# Side-chain substitutions in a minibinder against a Phytophthora ankyrin repeat protein

The target was an ankyrin repeat protein from Phytophthora parasitica, and the sequence used may represent a single domain. Its binding site was a largely helical surface, faced by a 70-residue minibinder made of two helices and an acidic connecting loop.

Target sequence: MDGAAALGKLDLLKRLHSNIPEDCSNAAFVNAAANRHLNVLEWLYEFYLQRANPAEEIIRAAECGYMDIVRFLNRK

Starting binder sequence: SPSPKQKAIAKRAKAAISKQVVKYKKKLDKLEAGEEDDDDDDEGATPESLKRTLKELKSIAKKFQNIINN

Here is the predicted structure of the unmutated complex.
Amino acid sequence: MDGAAALGKLDLLKRLHSNIPEDCSNAAFVNAAANRHLNVLEWLYEFYLQRANPAEEIIRAAECGYMDIVRFLNRK
Amino acid sequence: SPSPKQKAIAKRAKAAISKQVVKYKKKLDKLEAGEEDDDDDDEGATPESLKRTLKELKSIAKKFQNIINN
């Protein structure tokens, strides 16, 4: 799941979630944030909230200048 | 109360946000002065949108500063 999150492949993430035991870590959240995949990050917050770490995710998004991601994470 | 690790993370976050404040303030100043680069406006930047973004960034930086100070 971490690689699919980095590549913004939400359909792949949904299939992995449905067919395989959960294998999501906070790395998937950071990867989505660092690569500006807001749709992936939104989905991860819905289904894997327990793995979220907003502060680390905000740092990565802010360093890259991704204001849409920073704004989303600030609401969390 | 925030731990020393949480404060260190907050310092990093504030620094990253502050760099974006400087960047957006420079862009706003150029637009208000009537200066336009030939750069593509991929951000959809207007003075109003930039002011809103700056307000949001400053609010976020303040939240992290409160963690640092606590």
């Amino acid at each position: 799941m971490d690689g699919a999150a980095a590549l913004g492949k939400l359909d792949l993430l949904k299939r992995l979630h449905s067919n395989i035991p959960e294998d999501c870590s906070n790395a998937a959240f950071v990867n989505a944030a660092a690569n500006r995949h807001l749709n992936v990050l939104e989905w991860l917050y819905e289904f894997y909230l327990q793995r979220a770490n907003p502060a680390e995710e905000i740092i990565r998004a802010a360093e890259c200048g991704y204001m849409d991601i920073v704004r989303f994470l600030n609401r969390k | 109360s925030p731990s020393p690790k949480q404060k260190a993370i907050a310092k990093r976050a504030k620094a990253a946000i502050s760099k974006q404040v400087v960047k957006y303030k420079k862009k706003l100043d150029k637009l208000e002065a009537g200066e336009e680069d030939d750069d593509d406006d991929d951000e959809g930047a207007t003075p109003e949108s930039l002011k809103r973004t700056l307000k949001e960034l400053k609010s976020i930086a303040k939240k992290f500063q409160n963690i640092i100070n606590n």

None of these binders was made or assayed, so all structures and binding effects are predictions.

In the starting model, binder helix 1 lay against target A55, E56, I59 and A62, while helix 2 met target I58, M67, R71 and N74. Each variant was built on the current lead, the best design up to that point, and compared with it.

## The two helices and their periphery

The first variant, K26R/E36P, changed a helix 1 lysine and a loop glutamate, neither in steady contact with the target. With this pair included, the binder was predicted to outbind the starting design, and both substitutions were carried forward. The new residues made no steady contact either, so contacts did not explain the gain, and neither substitution could be credited alone.

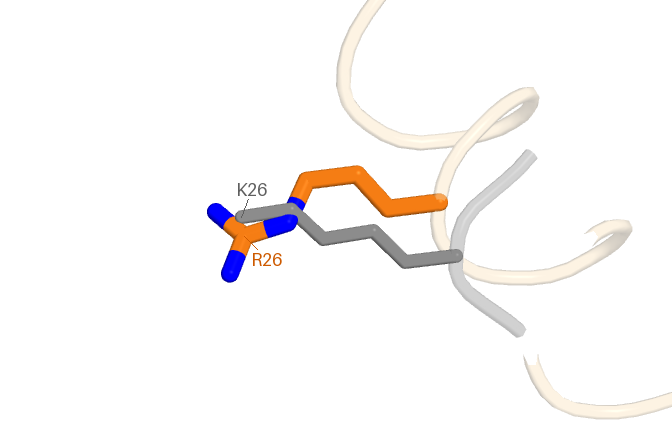
K26R, with no target residue near enough to draw; close-ups show the old side chain in gray, the new one in orange and target residues in blue. Here and below, any dashes link polar atoms that lie close in one sampled model; the discussion ignores those that don't recur across predictions.

L57K replaced a helix 2 leucine that rested against target M67. The modelled binder gripped the target far less well, and leucine was kept. No reliable bound arrangement emerged. A charged lysine was probably a poor partner for the nonpolar methionine side chain.

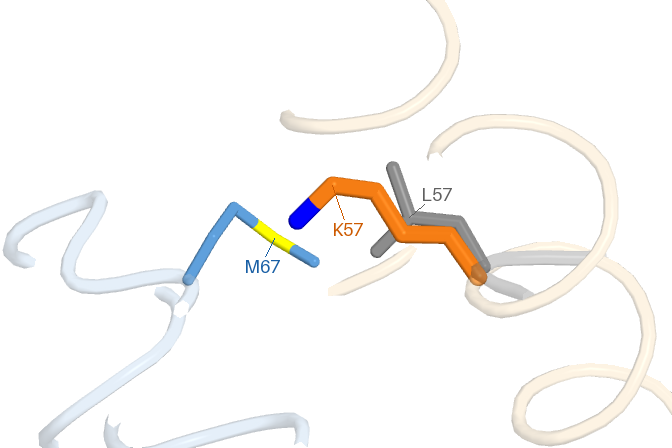
L57K beside target M67, with the variant overlaid on the earlier design's pose.

A16I enlarged a helix 1 alanine that only grazed target I59, A62 and E63. Predicted affinity worsened greatly, and the substitution was dropped. The binder could not be placed with confidence, suggesting that the light contacts of alanine reflected a tight space with no room for a branched side chain.

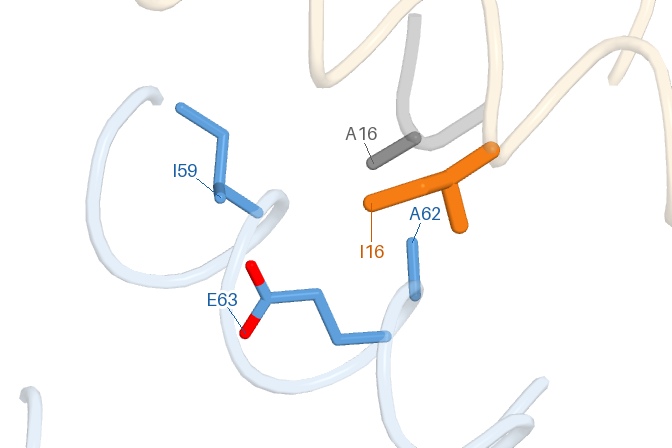
A16I with target I59, A62 and E63.

Q20D/E56D shortened a side chain on each helix. Binder Q20 had donated a hydrogen bond to the backbone of target A62, and binder E56 had lain against target R71 in a salt bridge. Judged against the current lead, the pair conferred greatly diminished predicted binding and was discarded. The bound geometry was uncertain. Aspartate cannot donate the amide's hydrogen bond and has less reach than glutamate, so either change could have been responsible.

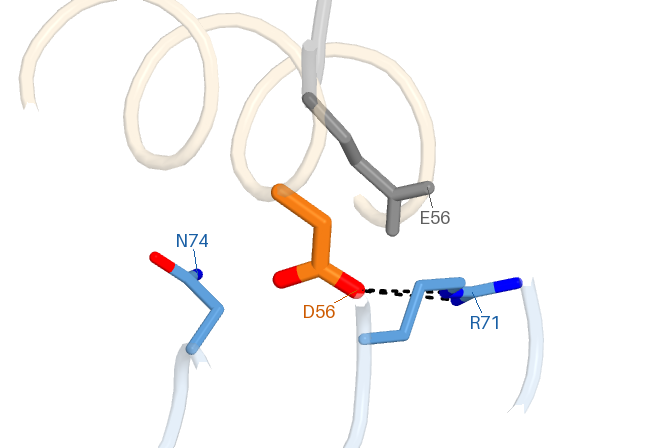
The binder's E56D substitution with target R71 and N74.

K23R altered a helix 1 lysine that had no stable partner on the target. The modelled complex seemed more tightly bound, and the variant became the current lead. R23 brushed target G65, in a loop at the edge of the site. The longer reach of arginine may have helped, although so faint a contact was weak evidence.

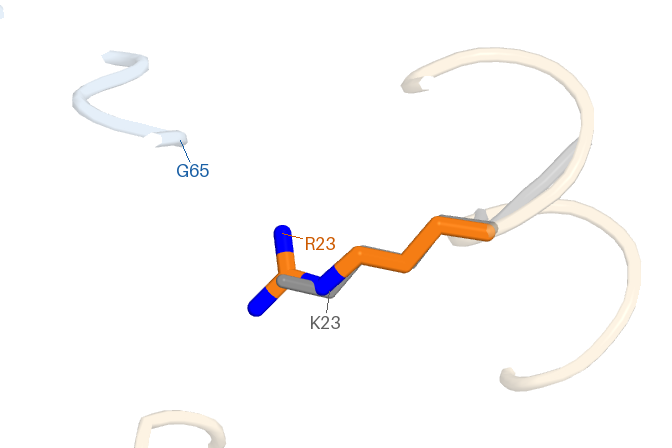
K23R with target G65.

K19R made the same exchange one helical turn earlier, at another lysine without steady target contact. Predicted affinity turned out essentially unchanged, and K19 stayed. The arginine just reached target E63, apparently too loosely to profit from the opposite charge.

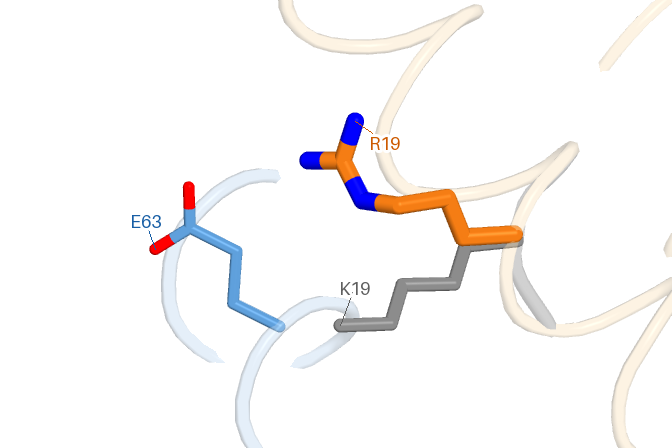
K19R with target E63.

K63T replaced the helix 2 lysine that hydrogen-bonded to target N74. With threonine there, the binder was expected to underperform the current lead by a wide margin, and the variant was set aside. The model gave no dependable placement. Threonine was probably too short to reach N74, and its branching near the backbone may also have strained the helix.

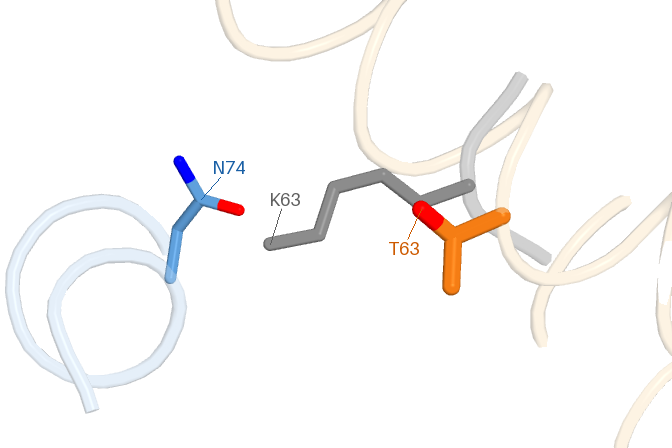
K63T with target N74.

A16V/I17A enlarged the binder alanine near target I59, A62 and E63 and trimmed the neighboring isoleucine, which sat against A62. This binder was predicted to grip the target much more weakly, and neither change was kept. Its position on the target was unresolved. Crowding at position 16 would agree with A16I, but lost packing at position 17 was also plausible.

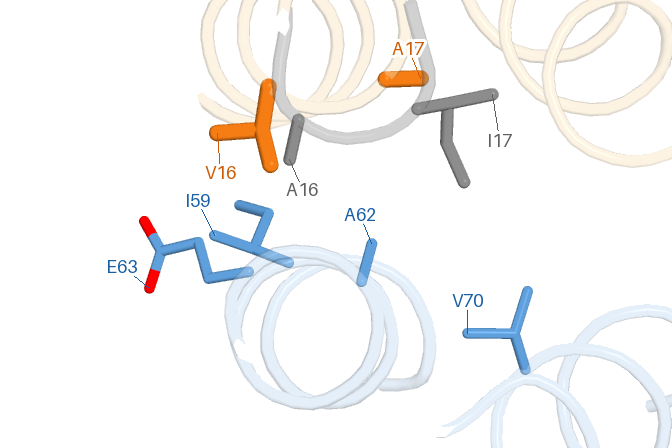
A16V/I17A with target I59, A62, E63 and V70.

## The connecting loop and the edges of the interface

D40P replaced an aspartate in the binder loop that made no lasting target contact. Computed affinity improved, and the substitution was carried forward. P40 did not engage the target itself, but salt bridges appeared from binder D42 to target R36 and from binder E43 to target R71. Proline restricts the backbone and may have held the loop with its acidic side chains toward these arginines.

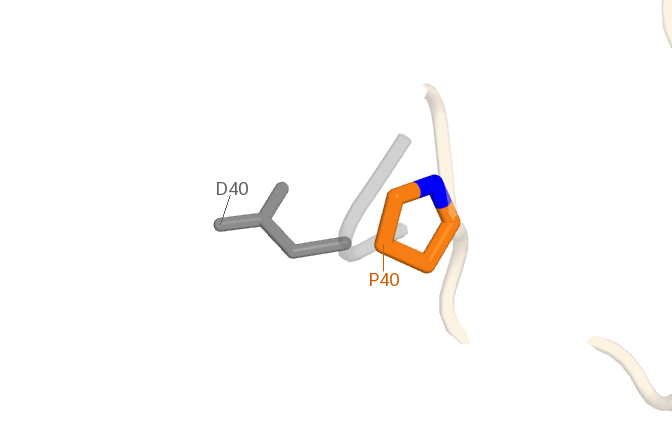
D40P, with the old binder overlaid on the new pose and no target residue near enough to draw.

Q20N/E43Q shortened the binder glutamine bonded to the backbone of target A62 and neutralized the loop glutamate that touched target M67 and paired with R71. Relative to the current lead, it conferred diminished predicted binding and was not kept. N20 preserved the hydrogen bond, and binder R23 gained one to the backbone of target G65. However, Q43 disengaged, and binder D42 lost its bridge to target R36. Release of the loop was the likelier cause, although the substitutions were not separated.

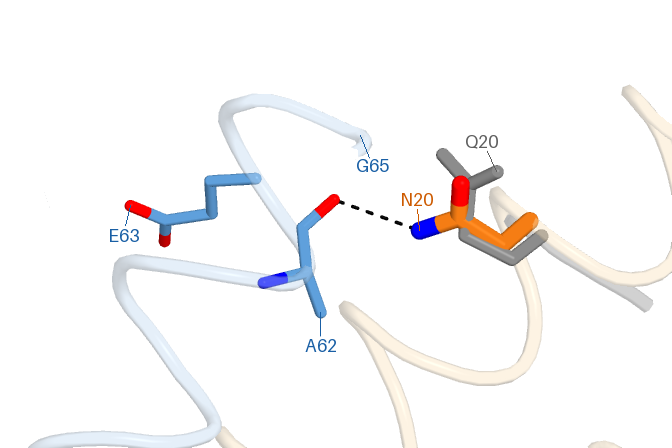
Q20N with target A62, E63 and G65.

I67T changed an isoleucine near the end of helix 2 that had no steady target contact. The complex seemed more tightly bound in the prediction, and this variant became the current lead. T67 also stayed clear of the target. Elsewhere, binder A16 settled against target I59 and binder Y24 left target M67, but these distant shifts did not clearly explain the gain.

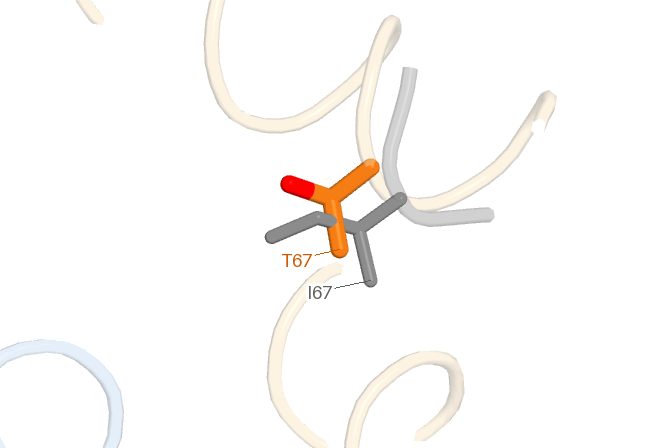
I67T, with no target residue near enough to draw.

E43P removed the loop glutamate that lay against target M67 and formed a salt bridge with R71. Predicted affinity turned out lower, and E43 was retained. Proline made no steady contact, binder D42 parted from target R36, and binder A16 lost its packing against target I59, while binder Y24 returned to M67. Together with Q20N/E43Q, this suggested that the glutamate helped anchor the loop.

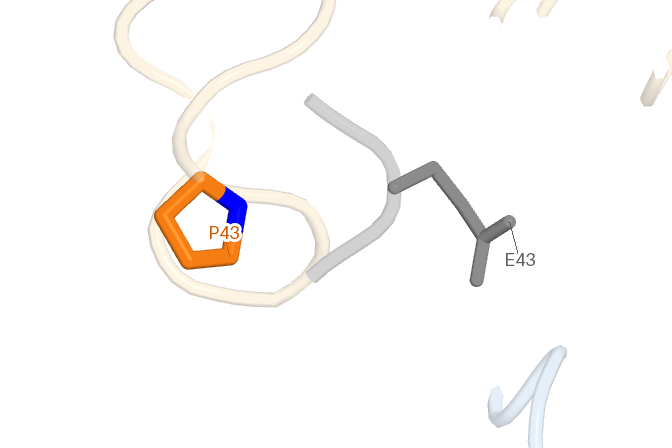
E43P, with the old binder overlaid on the new pose and no target residue within drawing range.

## The helix 2 face

T53Q lengthened a binder threonine that packed against target M67. With glutamine included, the binder was predicted to fall far short of the current lead, and T53 stayed. Q53 had no steady contact, and binder I9, A16 and D42 lost their contacts with target E56, I59 and R36, respectively. New packing of binder A13 against target I59 and binder Y24 against M67 did not compensate. The compact threonine probably fitted beside methionine in a way the long, polar glutamine could not.

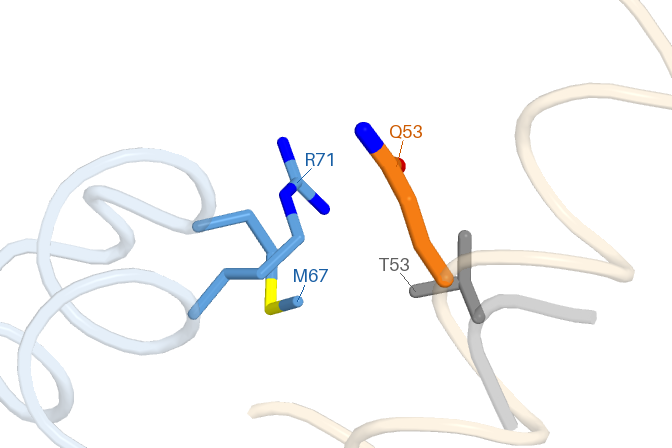
T53Q with target M67 and R71.

E56I replaced the binder glutamate that both lay along target R71 and paired with its charge. The modelled grip on the target was far worse, and the substitution was rejected. Isoleucine kept the packing but not the salt bridge. Helix 1 contacts also shifted, with binder I9 and A16 losing interactions and A13, R23 and Y24 gaining them. Nonpolar contact with R71 thus appeared insufficient, and Q20D/E56D had hinted that the length of the acidic side chain might matter too.

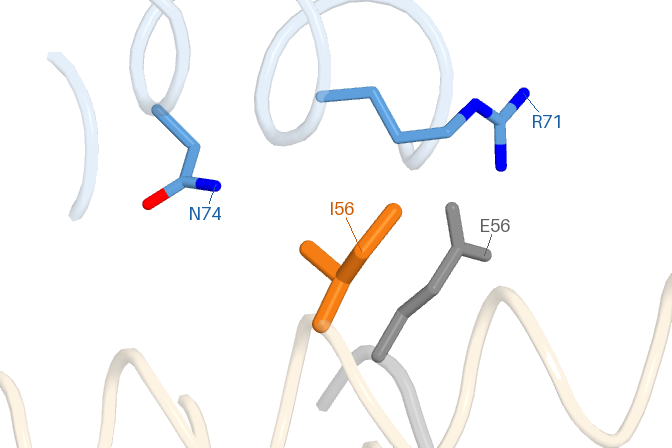
The binder's E56I substitution with target R71 and N74.

I60N put a small amide in place of the binder isoleucine resting against target N74. Predicted affinity fell sharply, and isoleucine was kept. No trustworthy complex was obtained. Although N74 is polar, target I58 and V70 also lay nearby, so this position probably needed nonpolar bulk.

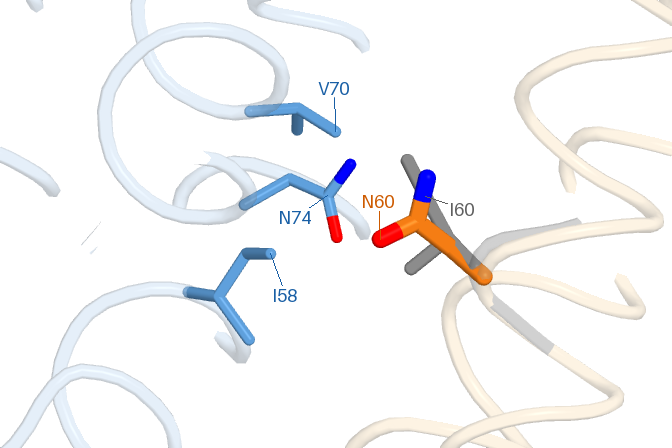
I60N with target I58, V70 and N74, the variant overlaid on the earlier design's pose.

F64Y added a hydroxyl to the binder ring that covered target A55 and I58. Judged against the current lead, it conferred no appreciable change in predicted binding, and F64 remained. Tyrosine made the same contacts, suggesting that the ring supplied the packing and the hydroxyl was simply tolerated.

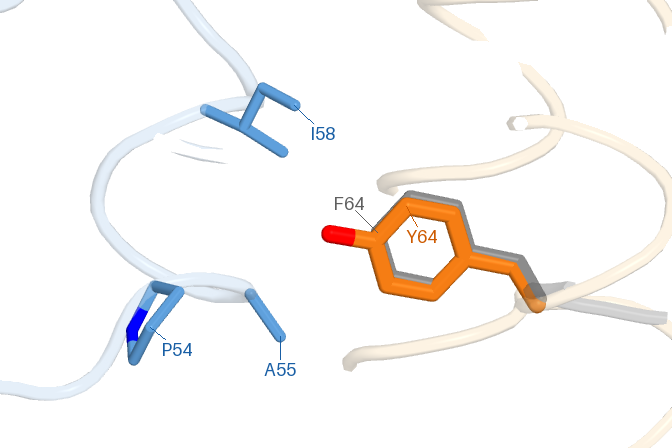
F64Y with target P54, A55 and I58.

K63Q exchanged the binder lysine that hydrogen-bonded to target N74 for a neutral amide. The computed complex seemed more loosely bound, and lysine was retained. Glutamine kept the hydrogen bond, but binder A16, Q20 and F64 lost packing against target I59, G65 and A55, respectively, while binder A13 met I59 and binder Y24 met target M67. The preserved bond may explain why glutamine cost less than threonine, with the length or charge of lysine contributing something further.

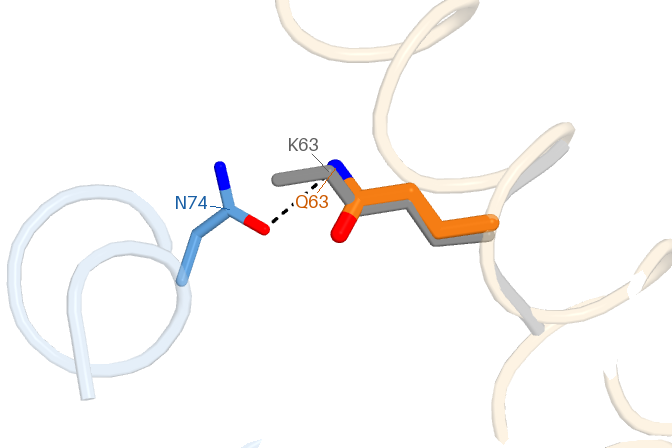
K63Q with target N74.

## The patch around target A55, E56 and I59

I9L/F64Y combined a change to the helix 1 isoleucine touching target A55 and E56 with the substitution of the ring over target A55 and I58. Predicted affinity turned out about the same, and the current lead stood. Both new residues kept the partners of the old ones, so this patch appeared to accept side chains of similar size and character.

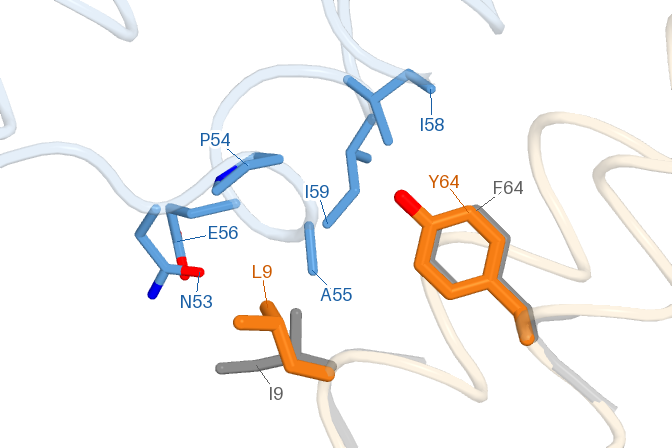
I9L/F64Y with target N53, P54, A55, E56, I58 and I59.

R12D reversed the charge of a helix 1 arginine that leaned on target I59. With aspartate there, the binder was expected to track the current lead closely, and the change was not adopted. D12 still contacted I59. The starting salt bridge between binder R12 and target E56 was already absent from the current lead, which may explain why charge mattered so little.

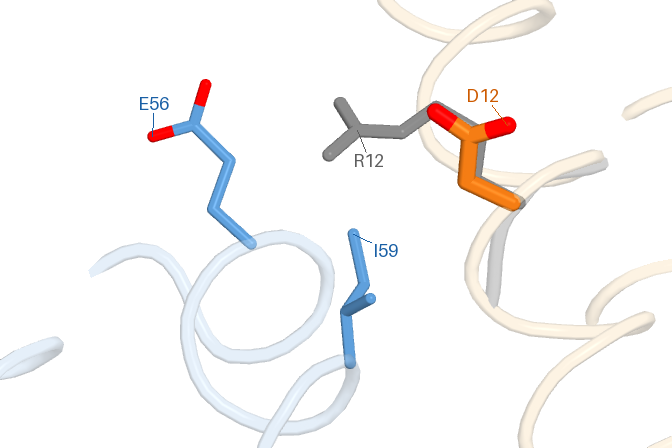
R12D with target E56 and I59.

## The complete interface

The best design carried K23R/K26R/E36P/D40P/I67T. It had a confidently modelled interface and was predicted to bind far better than the starting binder.

Final binder sequence: SPSPKQKAIAKRAKAAISKQVVRYKRKLDKLEAGEPDDDPDDEGATPESLKRTLKELKSIAKKFQNTINN

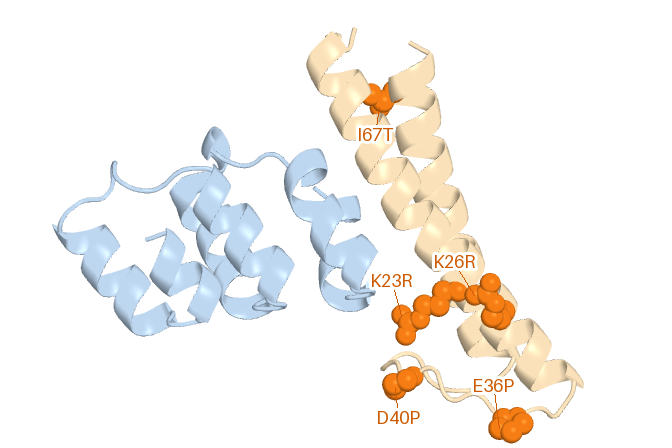
The whole final complex, with the target in pale blue, the binder in pale orange and side chains that differ from the start as orange spheres.

The predictions favored preserving the central contacts of both binder helices. On helix 2, that meant compact T53 and nonpolar L57 against target M67, glutamate at 56 for target R71, and nonpolar I60 and lysine at 63 beside target N74. Either phenylalanine or tyrosine served at 64, over target A55 and I58. On helix 1, they favored a small alanine at 16, facing target I59 and A62. Isoleucine at 17 and an amide at 20 also appeared to suit A62, although these were changed only in paired substitutions. Position 9 tolerated leucine, and position 12 tolerated charge reversal.

Every predicted gain came from positions that had lacked steady target contact. These included arginine at 23 and proline at 40, the latter accompanied by salt bridges from binder D42 and E43 to target R36 and R71. The predictions disfavored added bulk at binder position 16, glutamine at 53, polar replacements at 57 or 60, shorter neutral residues at 63, and loss of the glutamates at 43 and 56.